# Shaping an antibody against a Microvirus peptidase domain

The target is the Peptidase M15A C-terminal domain-containing protein from Microvirus sp.: MLICFDTRIEGKTKFSEHFKAKEFACKDKTPIAFIDTHLIDLLEAIRNYYNSPVIINSAYRTYEWNKKVGGAEHSYHMKGMAADIYVKGVPCKNVALKASELLGKTGGVICYTNFVHVDIRTTERYRKGVL

The starting binder is an antibody Fv: VH: QVQLQQSGAELARPGASVKLSCKASGYTFTDYYSQWLKQRPGQGLEWIGAILSIFNFPKFTQKFKDKATLTADKSSTTAYMQLSSLASEDSAVYYCARRGASIGREEYWGQGTTLTVSS VL: QAVVTQESALTTSPGETVTLTCRSSTGAVTEDDWVNWVQEKPDHLFTGLIGGTTNRLPGVPARFSGSLIGDKAALIITGAQTEDEAIYFCALSNNMVLVFGGGTKLTVL

Binder residues carry H: or L: for the heavy or light chain, and unprefixed residues are the target's. Numbering is sequential along each chain.

Initially, CDR-H1 and CDR-H2 meet a helical surface around His38, Asp41 and Leu102, while CDR-H3 and the light chain meet the loop from Lys14 to Glu17. Every structure and binding outcome here comes from computation, not experiment. Each round alters the template, the best design so far.

## The heavy-chain loops and CDR-L1

Round 1. H:Phe55 rests against Asp41, Leu42 and Leu102, while H:Ser34 and H:Glu106 have no stable contact with the target. What does H:S34I + H:F55Y + H:E106K do?

Result: Predicted binding is improved, and this becomes the template. H:Tyr55 lies against Tyr49 and Leu102, H:Ile54 reaches Leu102, and H:Ala101 meets Asp41 and Glu44, although H:Phe57 leaves Ala45 and Asn48. Tyrosine may suit this partly polar surface, but the other changes could act indirectly.

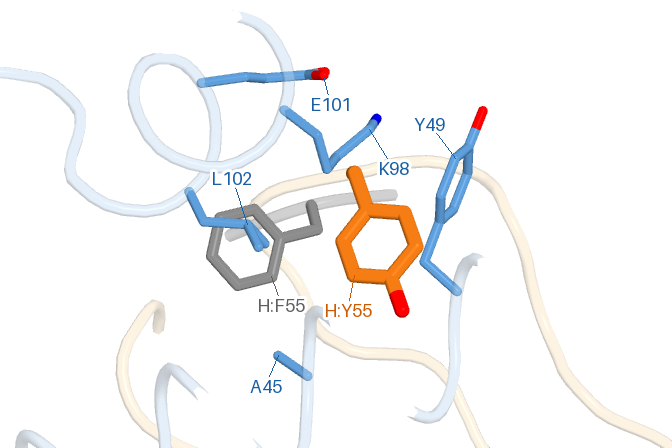
H:F55Y near Tyr49 and Leu102, with the old binder overlaid on the new pose, the old side chain gray, the new one orange and target residues blue. Only one of the repeated predictions is pictured each time, with dashes for its possible hydrogen bonds; only those that persist from model to model count as bonds in the text.

Round 2. H:Ala101 touches Asp41 and Glu44, H:Ile103 touches Ile3 and shares a backbone hydrogen bond with Phe15, and L:Trp34 covers Lys14 through Glu17. How does H:A101Y + H:I103L + L:W34Y fare?

Result: It ranks better and is carried forward. In a shifted pose, H:Tyr101 meets Ser16, H:Leu103 nestles against Glu10, Thr13 and Phe15, and L:Tyr34 hydrogen-bonds to the Lys14 backbone. The changes may together fit this loop more closely.

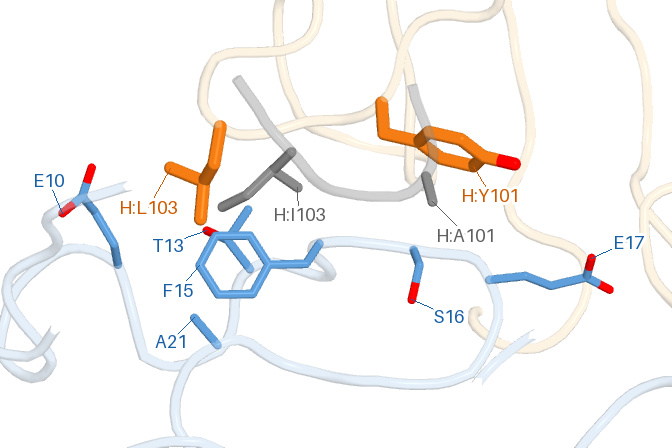
H:A101Y + H:I103L near Glu10, Thr13, Phe15 and Ser16, with the old binder overlaid on the new pose.

Round 3. L:Tyr34 lies along Lys14, Ser16 and Glu17 and bonds to the Lys14 backbone. What if L:Y34W restores the original residue?

Result: Predicted affinity falls sharply, so tyrosine stays. Tryptophan covers the same residues without the hydrogen bond, and H:Asp31 loses Met1. This isolated change suggests that the tyrosine hydroxyl supplies something a larger ring cannot.

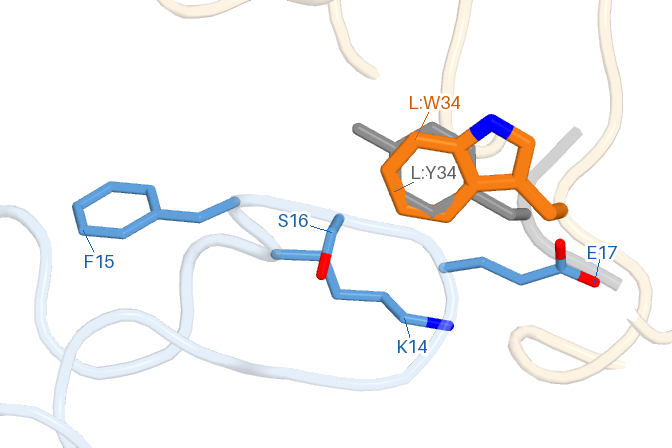
L:Y34W beside Lys14, Phe15, Ser16 and Glu17.

Round 4. H:Pro58, in CDR-H2, has no lasting target contact. What follows from H:P58E?

Result: The predicted effect is positive, and the template takes the change. Glutamate finds no partner either, and H:Asp31 loses its bond to the Met1 backbone, so contacts do not explain the gain. Removing proline may relax the loop.

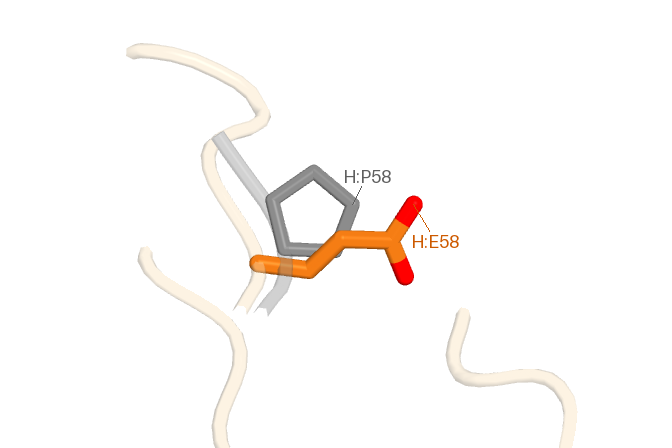
H:P58E, with no target residue close enough to draw.

## Around Thr13, Phe15 and Asp41

Round 5. H:Tyr33 grazes Asp41, H:Ser102 skims Thr13 through Phe15, and L:Asn55 brushes Thr13. Where does H:Y33R + H:S102M + L:N55G rank?

Result: It ranks far worse and is dropped. H:Arg33 forms salt bridges with Glu17 and Asp41, and H:Met102 meets Thr13, but L:Tyr34 loses its Lys14 bond and L:Ser93 loses Glu17. The added contacts may come at the expense of the light chain's fit.

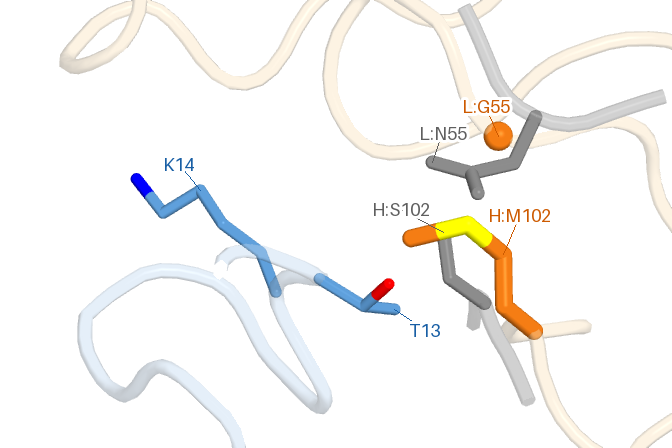
H:S102M + L:N55G near Thr13 and Lys14.

Round 6. H:Asp31 touches Met1 and hydrogen-bonds to His38, H:Leu103 contacts Glu10, Thr13 and Phe15, and L:Asn55 just reaches Thr13. What comes of H:D31T + H:L103W + L:N55S?

Result: Predicted binding is reduced, and the template stands. H:Trp103 trades Glu10 for Ile3, H:Thr31 touches His38 without bonding, and L:Ser55 sits clear. The bond from H:Lys59 to Asn48 also goes. The bulky indole may displace the heavy chain, though its effect is not isolated.

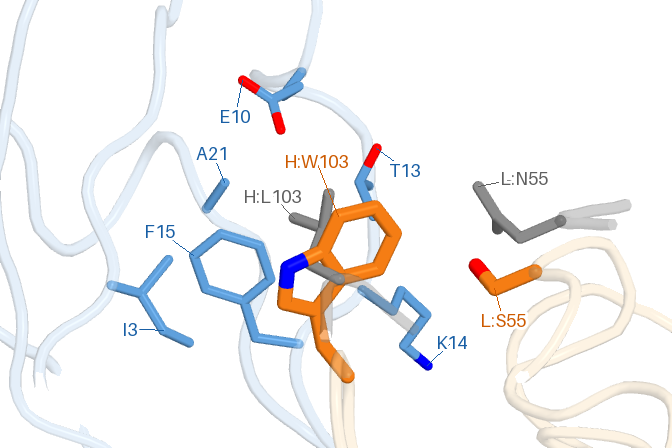
H:L103W + L:N55S near Ile3, Glu10, Thr13 and Phe15.

Round 7. H:Arg105 touches Met1 and Thr37, bonds to the Phe15 backbone and forms a salt bridge with Asp41. H:Asp31 meets Met1 and His38, while H:Ile34 has no target partner. How does H:D31S + H:I34S + H:R105L compare?

Result: It underperforms in silico and is set aside. H:Ser31 still engages His38, but H:Leu105 keeps only Met1. Losing arginine's charge and reach is a plausible cause, despite new hydrogen bonds from H:Tyr101 and H:Ser102.

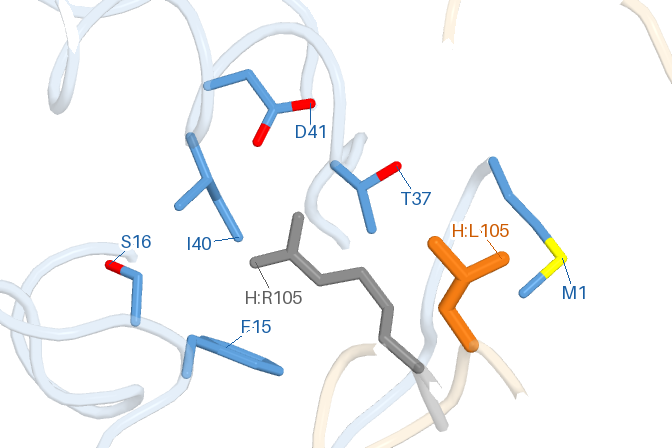
H:R105L near Met1, Phe15, Thr37 and Asp41.

## The helix from His38 to Asn48

Round 8. H:Tyr55 bonds to the His38 backbone and contacts Asp41, Leu42 and Leu102. H:Phe57 covers Ala45 and Asn48, and L:Asp32 pairs with Lys14. What happens with H:Y55T + H:F57I + L:D32S?

Result: The predicted effect is strongly negative, and the template is kept. The variant cannot be placed reliably, so its contacts are unknown. Removing aromatic surface together with a charge partner probably leaves too little to hold the pose.

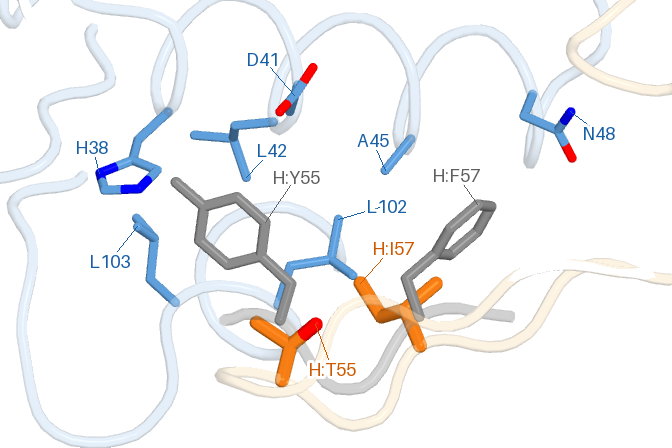
H:Y55T + H:F57I near His38, Leu42, Ala45 and Leu102, with the variant overlaid on the template's pose.

Round 9. L:Asn95 bonds through its backbone to Glu17 and Asn48, and through its side chain to Asn48. What does L:N95I do?

Result: Predicted binding is greatly reduced, so asparagine remains. Isoleucine keeps the Glu17 bond and leans on Asn48 and Asn51, but neither it nor H:Lys59 bonds to Asn48. This site appears to need a polar amide, which a similarly sized hydrocarbon cannot replace.

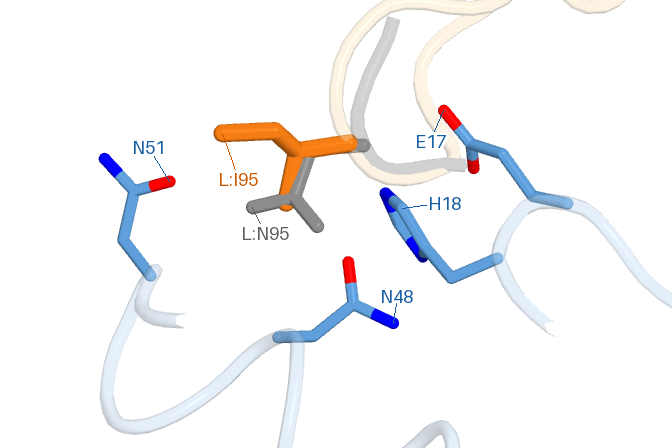
L:N95I among Glu17, His18, Asn48 and Asn51.

Round 10. H:Thr30 hydrogen-bonds to His38 through its backbone. How does the design respond to H:T30L?

Result: Predicted affinity falls, and the change is discarded. Leucine loses His38, while H:Arg105 and L:Tyr34 lose their bonds to the target loop's backbone. Threonine may help position CDR-H1, so even a backbone contact can depend on the side chain.

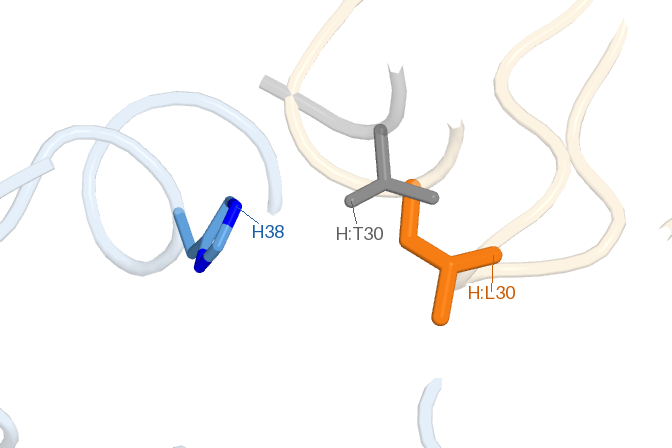
H:T30L beside His38.

## CDR-L3 and CDR-H3

Round 11. H:Thr30 bonds to His38, L:Ser93 to Glu17, and L:Asn95 to Glu17 and Asn48. What is the effect of H:T30K + L:S93L + L:N95G?

Result: The variant underperforms by a wide margin in silico and is dropped. The pose moves, H:Lys30 leaves His38, and the new light-chain residues only graze the target. Lost hydrogen bonding is a likely cause, consistent with rounds 9 and 10.

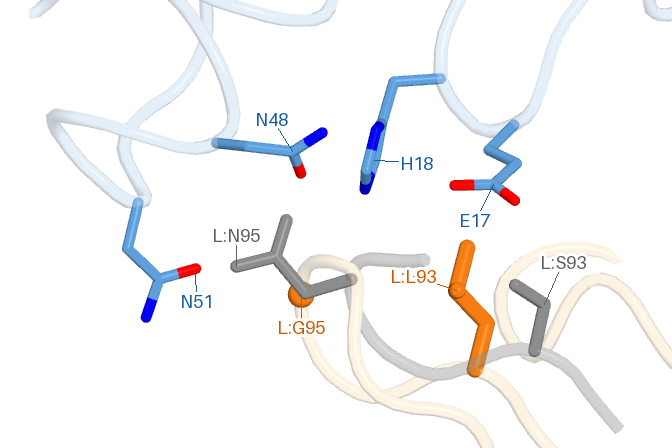
L:S93L + L:N95G near Glu17 and Asn48.

Round 12. L:Ser93 both touches and hydrogen-bonds to Glu17. Where does L:S93H leave the design?

Result: Predicted binding is essentially unchanged, and the template keeps serine. Histidine rests against Glu17 without the bond, which suggests that the bond is dispensable or that the ring's contact compensates.

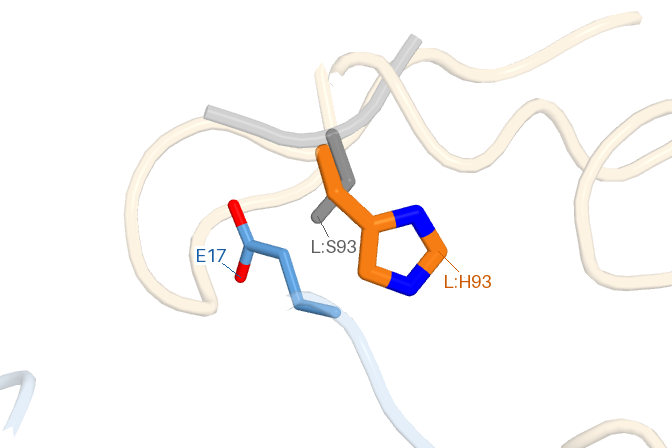
L:S93H beside Glu17.

Round 13. H:Tyr101 sits against Ser16, while H:Tyr32 brushes Met1 and L:Asn94 brushes Glu17. How does H:Y32H + H:Y101I + L:N94D perform?

Result: It ranks worse and is not kept. H:Ile101 gives up Ser16 and scarcely reaches Phe15, H:His32 sits clear, and H:Thr30 loses its His38 bond. The lost ring at H:101 could be responsible, as could repulsion between L:Asp94 and Glu17.

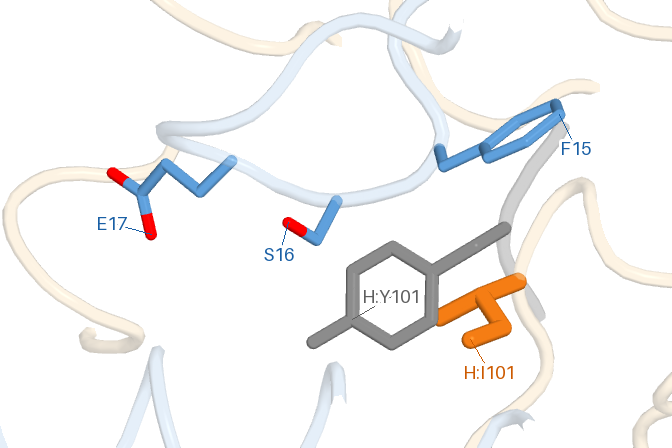
H:Y101I near Phe15, Ser16 and Glu17.

Round 14. H:Ile54 touches His38, H:Phe57 covers Ala45 and Asn48, and H:Arg105 links Met1, Phe15, Thr37 and Asp41. What does H:I54T + H:F57T + H:R105Y bring?

Result: Predicted affinity falls steeply, and the template stands. H:Thr54 retains His38, but H:Thr57 only skims Ala45 and Leu102, H:Tyr105 keeps just Met1, and H:Lys59 leaves Asn48. Thinner helix coverage and the missing salt bridge may both contribute.

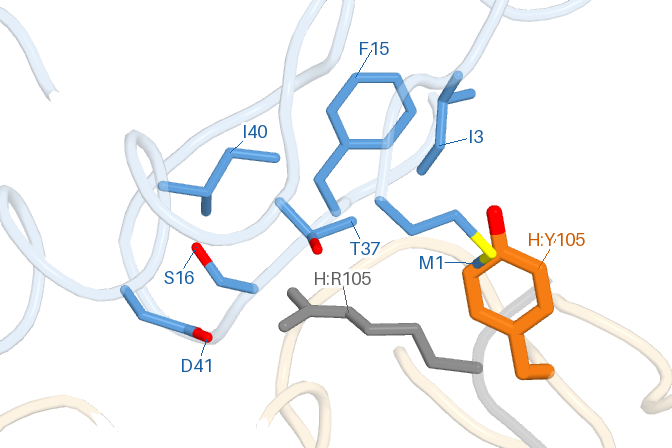
H:R105Y near Met1, Phe15, Thr37 and Asp41.

## The whole interface

The best design is the template from round 4, which ranks far better than the start and has a confidently predicted interface. It carries H:S34I + H:F55Y + H:P58E + H:A101Y + H:I103L + H:E106K + L:W34Y.

Its sequence is: VH: QVQLQQSGAELARPGASVKLSCKASGYTFTDYYIQWLKQRPGQGLEWIGAILSIYNFEKFTQKFKDKATLTADKSSTTAYMQLSSLASEDSAVYYCARRGYSLGRKEYWGQGTTLTVSS VL: QAVVTQESALTTSPGETVTLTCRSSTGAVTEDDYVNWVQEKPDHLFTGLIGGTTNRLPGVPARFSGSLIGDKAALIITGAQTEDEAIYFCALSNNMVLVFGGGTKLTVL

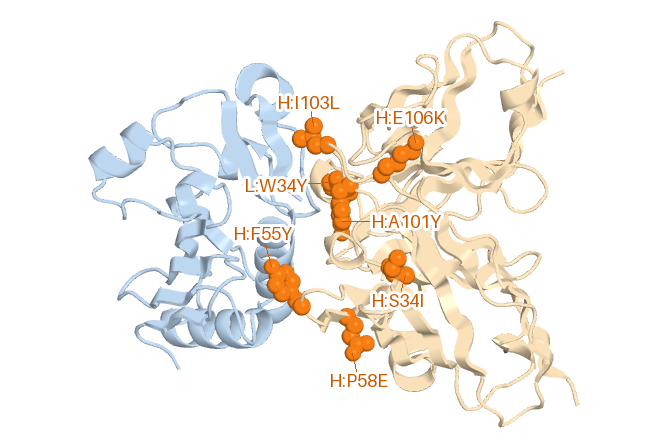
The final complex, with the target pale blue, the binder pale orange and side chains that differ from the start as orange spheres.

What, then, does this target want? On the evidence of single changes, the predictions favor tyrosine at L:34 to bond with the Lys14 backbone, asparagine at L:95 to bond with Asn48, and threonine at H:30 beside His38. They also prefer glutamate to proline at H:58, and accept serine or histidine at L:93.

Less certainly, because these changes come in groups, they favor aromatic rings at H:55 and H:57 on the helical surface, tyrosine at H:101 against Ser16, leucine at H:103 against Phe15, and arginine at H:105 opposite Asp41. They disfavor shrinking those rings, replacing the polar side chains at H:30 and L:95 with hydrocarbons, and adding contacts that cost the light chain its hydrogen bond to the Lys14 backbone.